Target, a transcriptional regulatory family protein from Actinomycetes: MIRDGREVHLTPTEWSMLAVLVRNRGKLVGQKELLHEVWGPAYSSETHYLRVYLAQLRRKLEIDPAHPKHLLTEAGMGYRFQE

Starting nanobody (VHH), numbered sequentially along the chain: QVQLVESGGGLVQAGGSLRLSCAASGRTSSIFAMGWFRQAPGKEREIVGAIIWAVGVAYYADSVRGRVTISRDYAQNTVYLQMNSLKPEDTAVYYCAADTGGYPYGALQPEAYDYWGQGTQVTVSS

Predicted structure:
Amino acid sequence: MIRDGREVHLTPTEWSMLAVLVRNRGKLVGQKELLHEVWGPAYSSETHYLRVYLAQLRRKLEIDPAHPKHLLTEAGMGYRFQE
Amino acid sequence: QVQLVESGGGLVQAGGSLRLSCAASGRTSSIFAMGWFRQAPGKEREIVGAIIWAVGVAYYADSVRGRVTISRDYAQNTVYLQMNSLKPEDTAVYYCAADTGGYPYGALQPEAYDYWGQGTQVTVSS
């Protein structure tokens, strides 16, 4: 699931995004909801932030970032952490 | 509901290593994340690092990055802080803390942690 035995450095924003997704594991987190939880209520349309940070999290945490098993996109809907 | 007990502190020479332990008991199934914090005399309590319990992914503060590792023993409800290349400025009381659902999720500030241990002193001599 997540890289074993390697130290992985997360920025505070990456950590926050991961924490929100893991807290809601198995459930879809909508784009607006995730923006609000990670960046605050003033952020509602900056969906490209989600793509950038999800790509960073996948690079750091997925065995194959191009074919994620845990950090999933639900196209047009949002994101989900799968155990 | 959750009790936390730190151990492993002590006196060590600069360049040395220590391993701190924090055993959790009580309603441990409610733990979302565990954090290590430290407080030096006259300073604010600051995060050293944290770990999301279910997935074992850790965060480290910049001041200790590359010198510390947080790990967990899921079966024994214990989190560890391995500290290497210790410096006199690492001298502090180290606290274990648990986040059981506090706001905001995965926060790195002390205010987000519901339960705290009593602390263990780490002293690094030059």

All structures and changes in binding here are computed predictions, and none has been confirmed by measurement.

## Mutant 1: I52L + V57L

With I52L + V57L in CDR2, the modelled interaction is about as strong as the starting design's, which remains the reference. L52 keeps isoleucine's contacts with target W15, L18 and A19 and adds V22. L57 still meets target L61 but trades L10 and L18 for I2, so gains and losses may cancel.

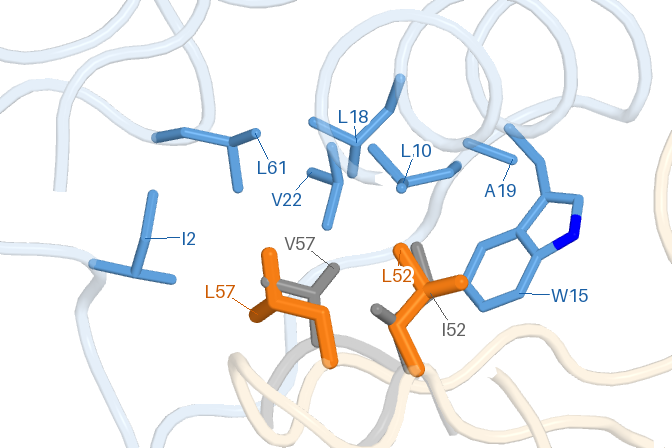
I52L + V57L near target W15, L18 and L61, with old side chains gray, new ones orange and target residues blue. The close-ups each come from a single predicted structure, whose polar contacts are dashed; only those that persist from model to model count as bonds in the text.

## Mutant 2: L108Y

L108Y in CDR3 weakens the modelled interaction. The leucine rests against target P12 and W15, while the mutant cannot be placed reliably. A larger, more polar ring may not fit there.

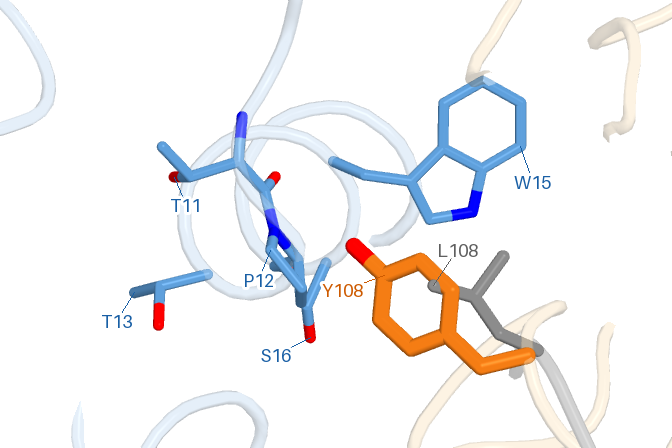
L108Y laid onto the reference pose, near target P12 and W15.

## Mutant 3: A50S

A50S in CDR2 leaves the modelled interaction essentially unchanged. Serine touches target W15 as alanine does, and is probably small enough to use the same space.

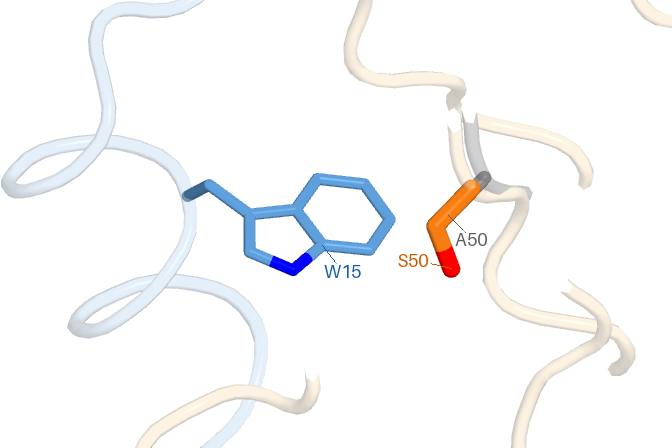
A50S beside target W15.

## Mutant 4: I52V

I52V makes the modelled interaction much weaker. Isoleucine covers target W15, L18 and A19, and with valine no dependable pose emerges. Losing just a methylene may leave the side chain too short for this hydrophobic helix face.

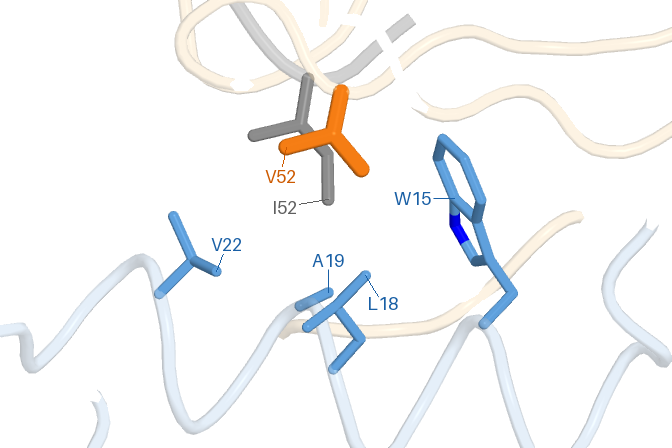
I52V with target W15, L18, A19 and V22.

## Mutant 5: I52F + G106S

For I52F + G106S, the modelled interaction holds steady. F52 retains target W15, L18 and A19, suggesting room for a larger hydrophobic group. In CDR3, S106 contacts target S16 in place of glycine's backbone hydrogen bond to W15.

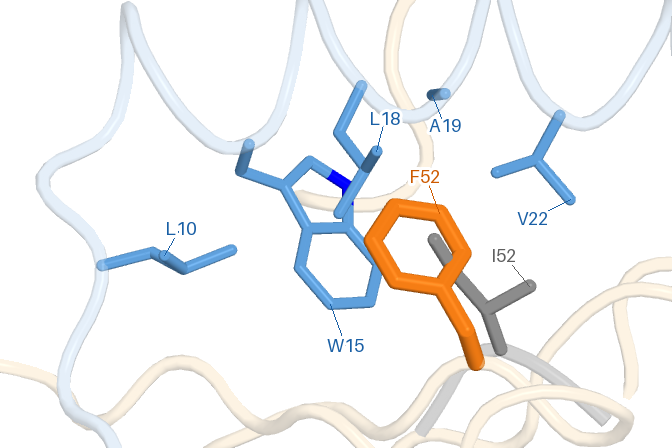
I52F with target W15, L18 and A19.

## Mutant 6: Y59R

Y59R in CDR2 gives a weaker modelled interaction. Tyrosine spans target T11, P12 and W15, but arginine keeps only W15. The pose shifts, and despite new contacts elsewhere, binder F32, A50 and I52 lose target R23, W15 and L18, respectively. A flexible, charged chain seems a poor substitute for the flat ring.

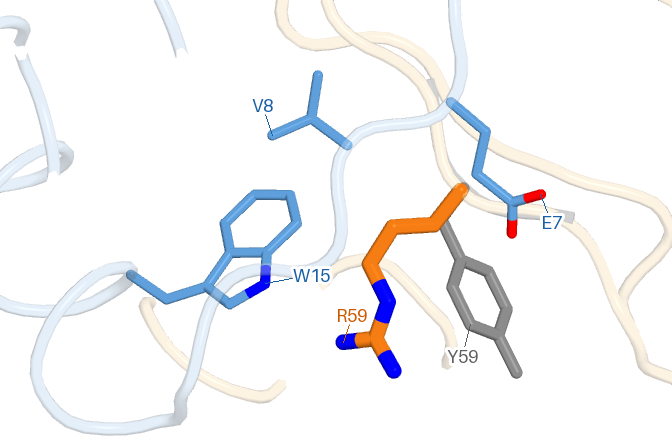
Y59R near target E7, V8 and W15, with the old binder laid onto the new pose.

## Mutant 7: Y105K + L108F

The modelled interaction gets weaker with Y105K + L108F in CDR3. Y105 lies against target R23, whereas K105 only grazes E37. F108 keeps target P12 and W15. Binder G106 loses its hydrogen bond to target W15, and a new salt bridge from binder R72 to target D4 evidently does not compensate. Either mutation could be responsible.

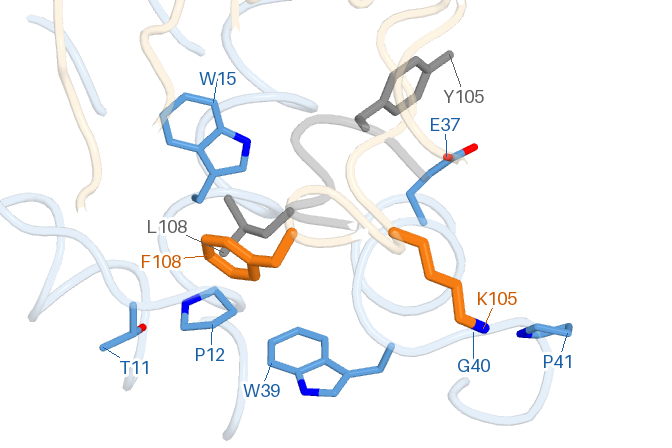
Y105K + L108F near target P12, W15 and E37, with the old binder laid onto the new pose.

## Mutant 8: Y105F

Y105F makes little difference to the modelled interaction. The ring's contact moves from target R23 to E37, so the tyrosine hydroxyl appears dispensable.

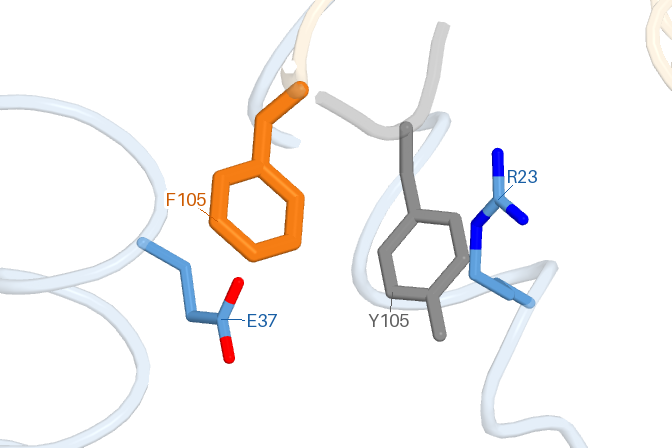
Y105F with target R23 and E37.

## Mutant 9: Y59V + L108I

Under Y59V + L108I, the modelled interaction weakens. V59 keeps target W15 but loses T11 and P12, and I108 makes no lasting contact. Binder A107 picks up target W15 while G106 loses its hydrogen bond there. Both mutations uncover target P12, a plausible cause.

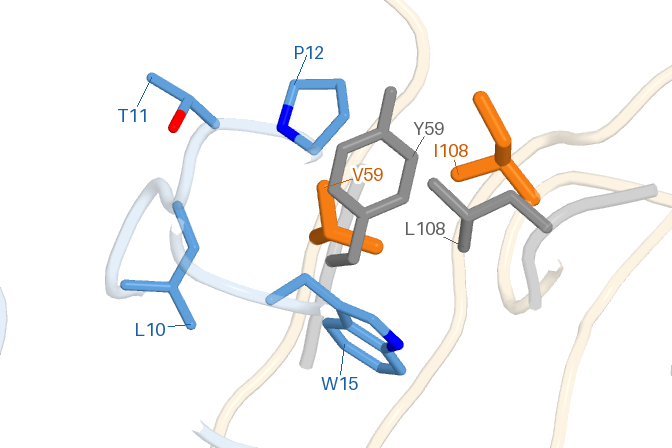
Y59V + L108I with target T11, P12 and W15.

## Mutant 10: V55I + A58V

V55I + A58V in CDR2 leaves the modelled interaction about level. I55 keeps target V22 but loses F81, and residue 58 still only brushes target V8 and W15. The added bulk seems to find little new surface.

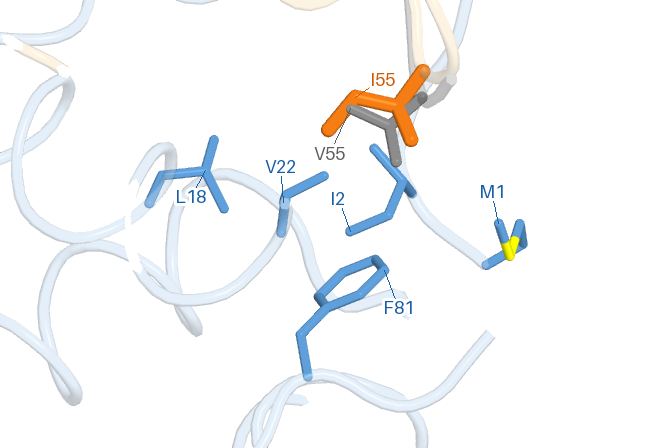
V55I with target L18, V22 and F81.

## Mutant 11: A50L + Y59G

With A50L + Y59G, the modelled interaction becomes far weaker. Both original residues touch target W15, and the mutant has no trustworthy pose. Leucine may crowd the tryptophan while glycine removes the ring covering target P12, but the effects cannot be separated.

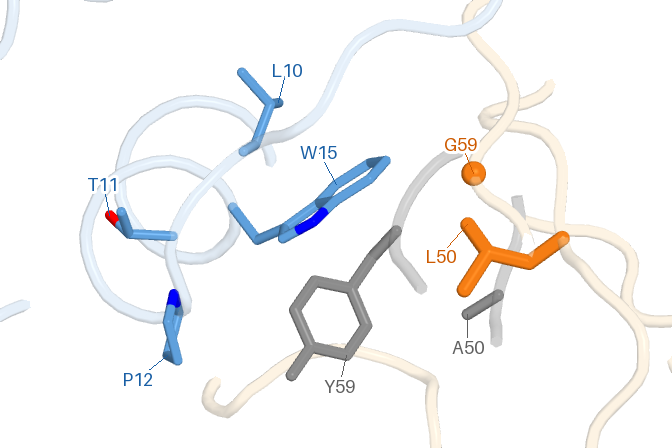
A50L + Y59G with target T11, P12 and W15.

## Mutant 12: A50L + I52V

A50L + I52V weakens the modelled interaction. Both positions normally meet target W15, and again the pose is uncertain. Extra bulk at 50 does not make up for the shorter side chain at 52.

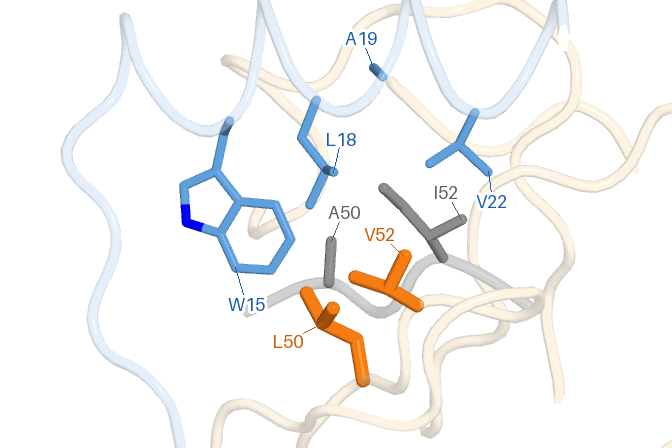
A50L + I52V with target W15, L18 and A19.

## Mutant 13: A50M

A weaker modelled interaction follows A50M. Methionine still touches target W15, but the pose shifts: binder I52 loses target L18 and A19, and binder F32 loses R23. Although new contacts form elsewhere, the long side chain probably pushes the binder off the helix.

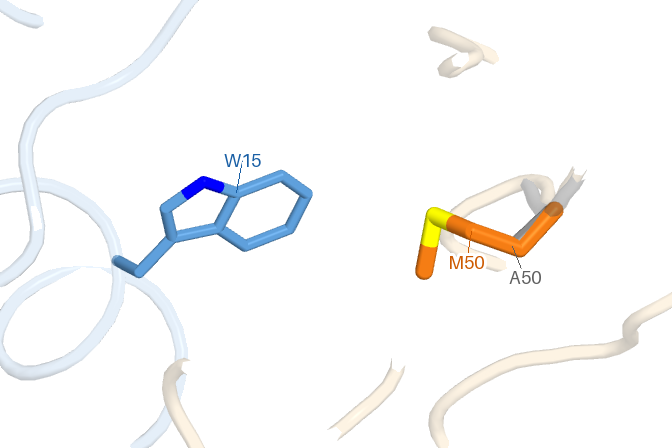
A50M beside target W15, with the old binder laid onto the new pose.

## Mutant 14: F32H

F32H in CDR1 makes the modelled interaction much stronger and becomes the reference. Phenylalanine touches target A19, V22 and R23, while histidine keeps only R23. Binder A33 now meets target W15, binder I52 reaches V22, and the backbone hydrogen bond to W15 passes from binder G106 to V57. The smaller, polar ring may let its neighbours settle closer, though its own contacts do not explain the gain.

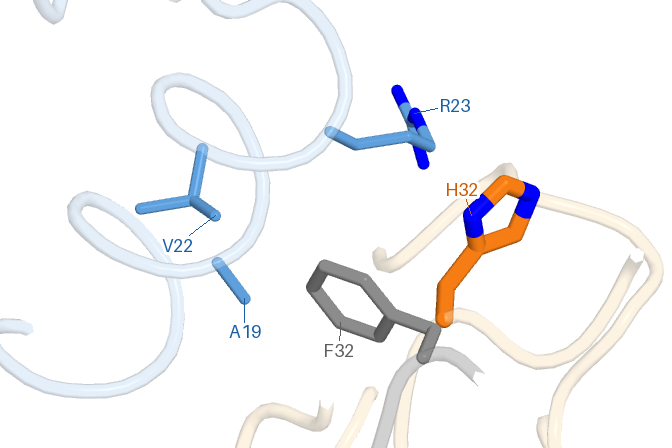
F32H with target A19, V22 and R23.

## Mutant 15: H32E + A50V

H32E + A50V produces a weaker modelled interaction than the new reference. E32 still lies against target R23, with no salt bridge evident despite the opposite charges. V50 keeps target W15, but binder V57 loses its hydrogen bond to that residue. Crowding at 50 would fit the earlier mutants, though glutamate may also contribute.

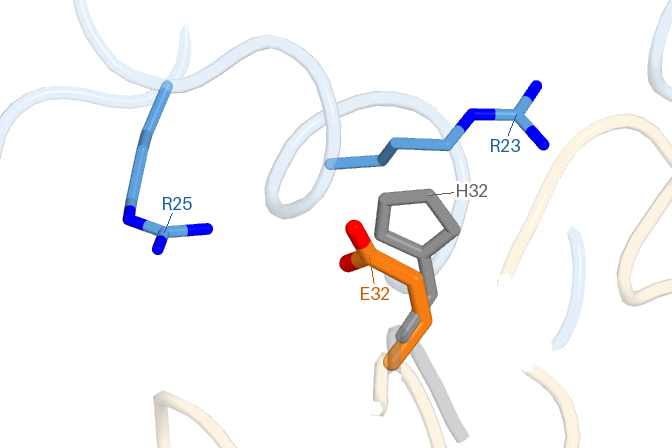
H32E with target R23 and R25.

## Mutant 16: A54F + A107G

The modelled interaction gets stronger with A54F + A107G, and both are carried forward. In CDR2, A54 only skims target V22 and R25, whereas F54 presses against both and reaches F81 and E83. In CDR3, G107 loosens alanine's contact with target W15. The added aromatic surface is the likelier cause, although neither mutation is tested alone.

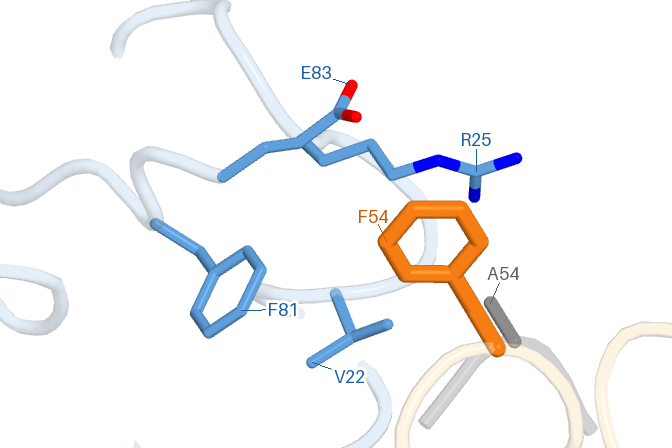
A54F with target V22, R25, F81 and E83.

## Mutant 17: I51P + G106L

I51P + G106L sharply weakens the modelled interaction. Residue 51 in CDR2 hardly meets target W15 before or after, and L106 loses glycine's light touch on S16. Binder V57 loses target L18 and its hydrogen bond to W15. Proline may distort the CDR2 backbone, or leucine may disturb CDR3.

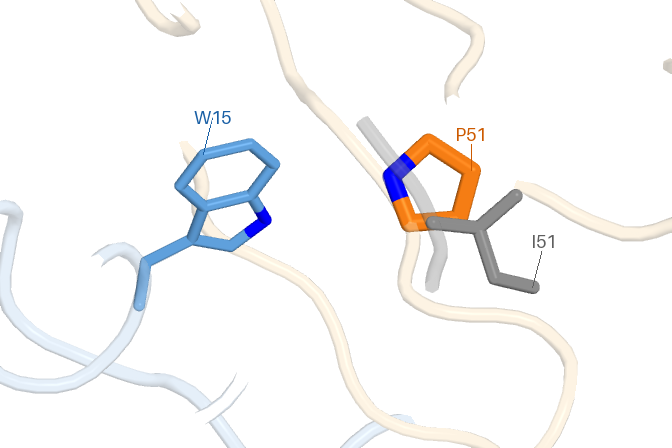
I51P near target W15.

## Mutant 18: V55F

V55F strengthens the modelled interaction and becomes the reference. Valine touches target V22 and F81, and phenylalanine adds L18, L61, H70 and L71, apparently filling a largely hydrophobic patch that isoleucine could not reach. The pose shifts: binder F54 trades target V22 and R25 for H70, while binder V57 gains M1 and V8 but loses its hydrogen bond to W15.

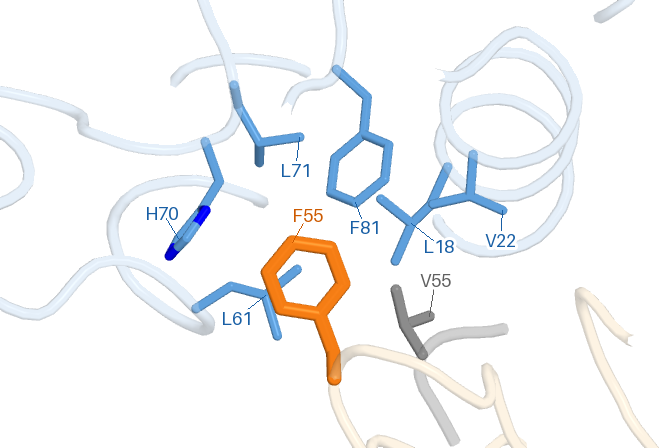
V55F with target L18, V22, L61, H70, L71 and F81.

## What the target wants

The best design carries F32H + A54F + V55F + A107G, and its modelled interaction is much stronger than at the start.

Final sequence: QVQLVESGGGLVQAGGSLRLSCAASGRTSSIHAMGWFRQAPGKEREIVGAIIWFFGVAYYADSVRGRVTISRDYAQNTVYLQMNSLKPEDTAVYYCAADTGGYPYGGLQPEAYDYWGQGTQVTVSS

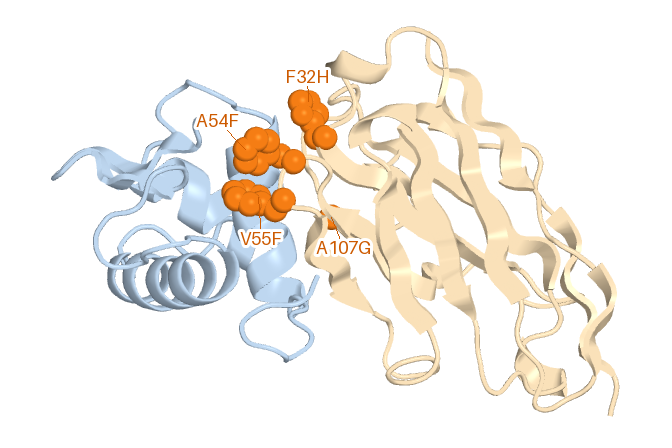
The final complex, with the target pale blue, the binder pale orange and side chains that differ from the start as orange spheres.

The predictions favor hydrophobic cover for target W15 and the nearby L18, A19 and V22. That means a small residue at binder position 50, alanine or serine, and a hydrophobic one larger than valine at 52. Binder Y59 and L108 cover target P12 and W15, and every mutant replacing either has a weaker modelled interaction.

Toward target H70 and F81, the predictions favor phenylalanine at 55, and probably at 54. Binder V57 adds hydrophobic contact with target V8, L10 and L61, and the backbone of binder A58 hydrogen bonds to that of target L10.

Beside target R23, histidine is favored over phenylalanine at binder position 32. In the final model, CDR3 holds that arginine through a salt bridge from D99 and backbone hydrogen bonds from Y103, P104 and Y105. Either tyrosine or phenylalanine appears acceptable at 105.

The predictions argue against bulk at 50, valine at 52, replacing Y59 or L108, and combining proline at 51 with leucine at 106.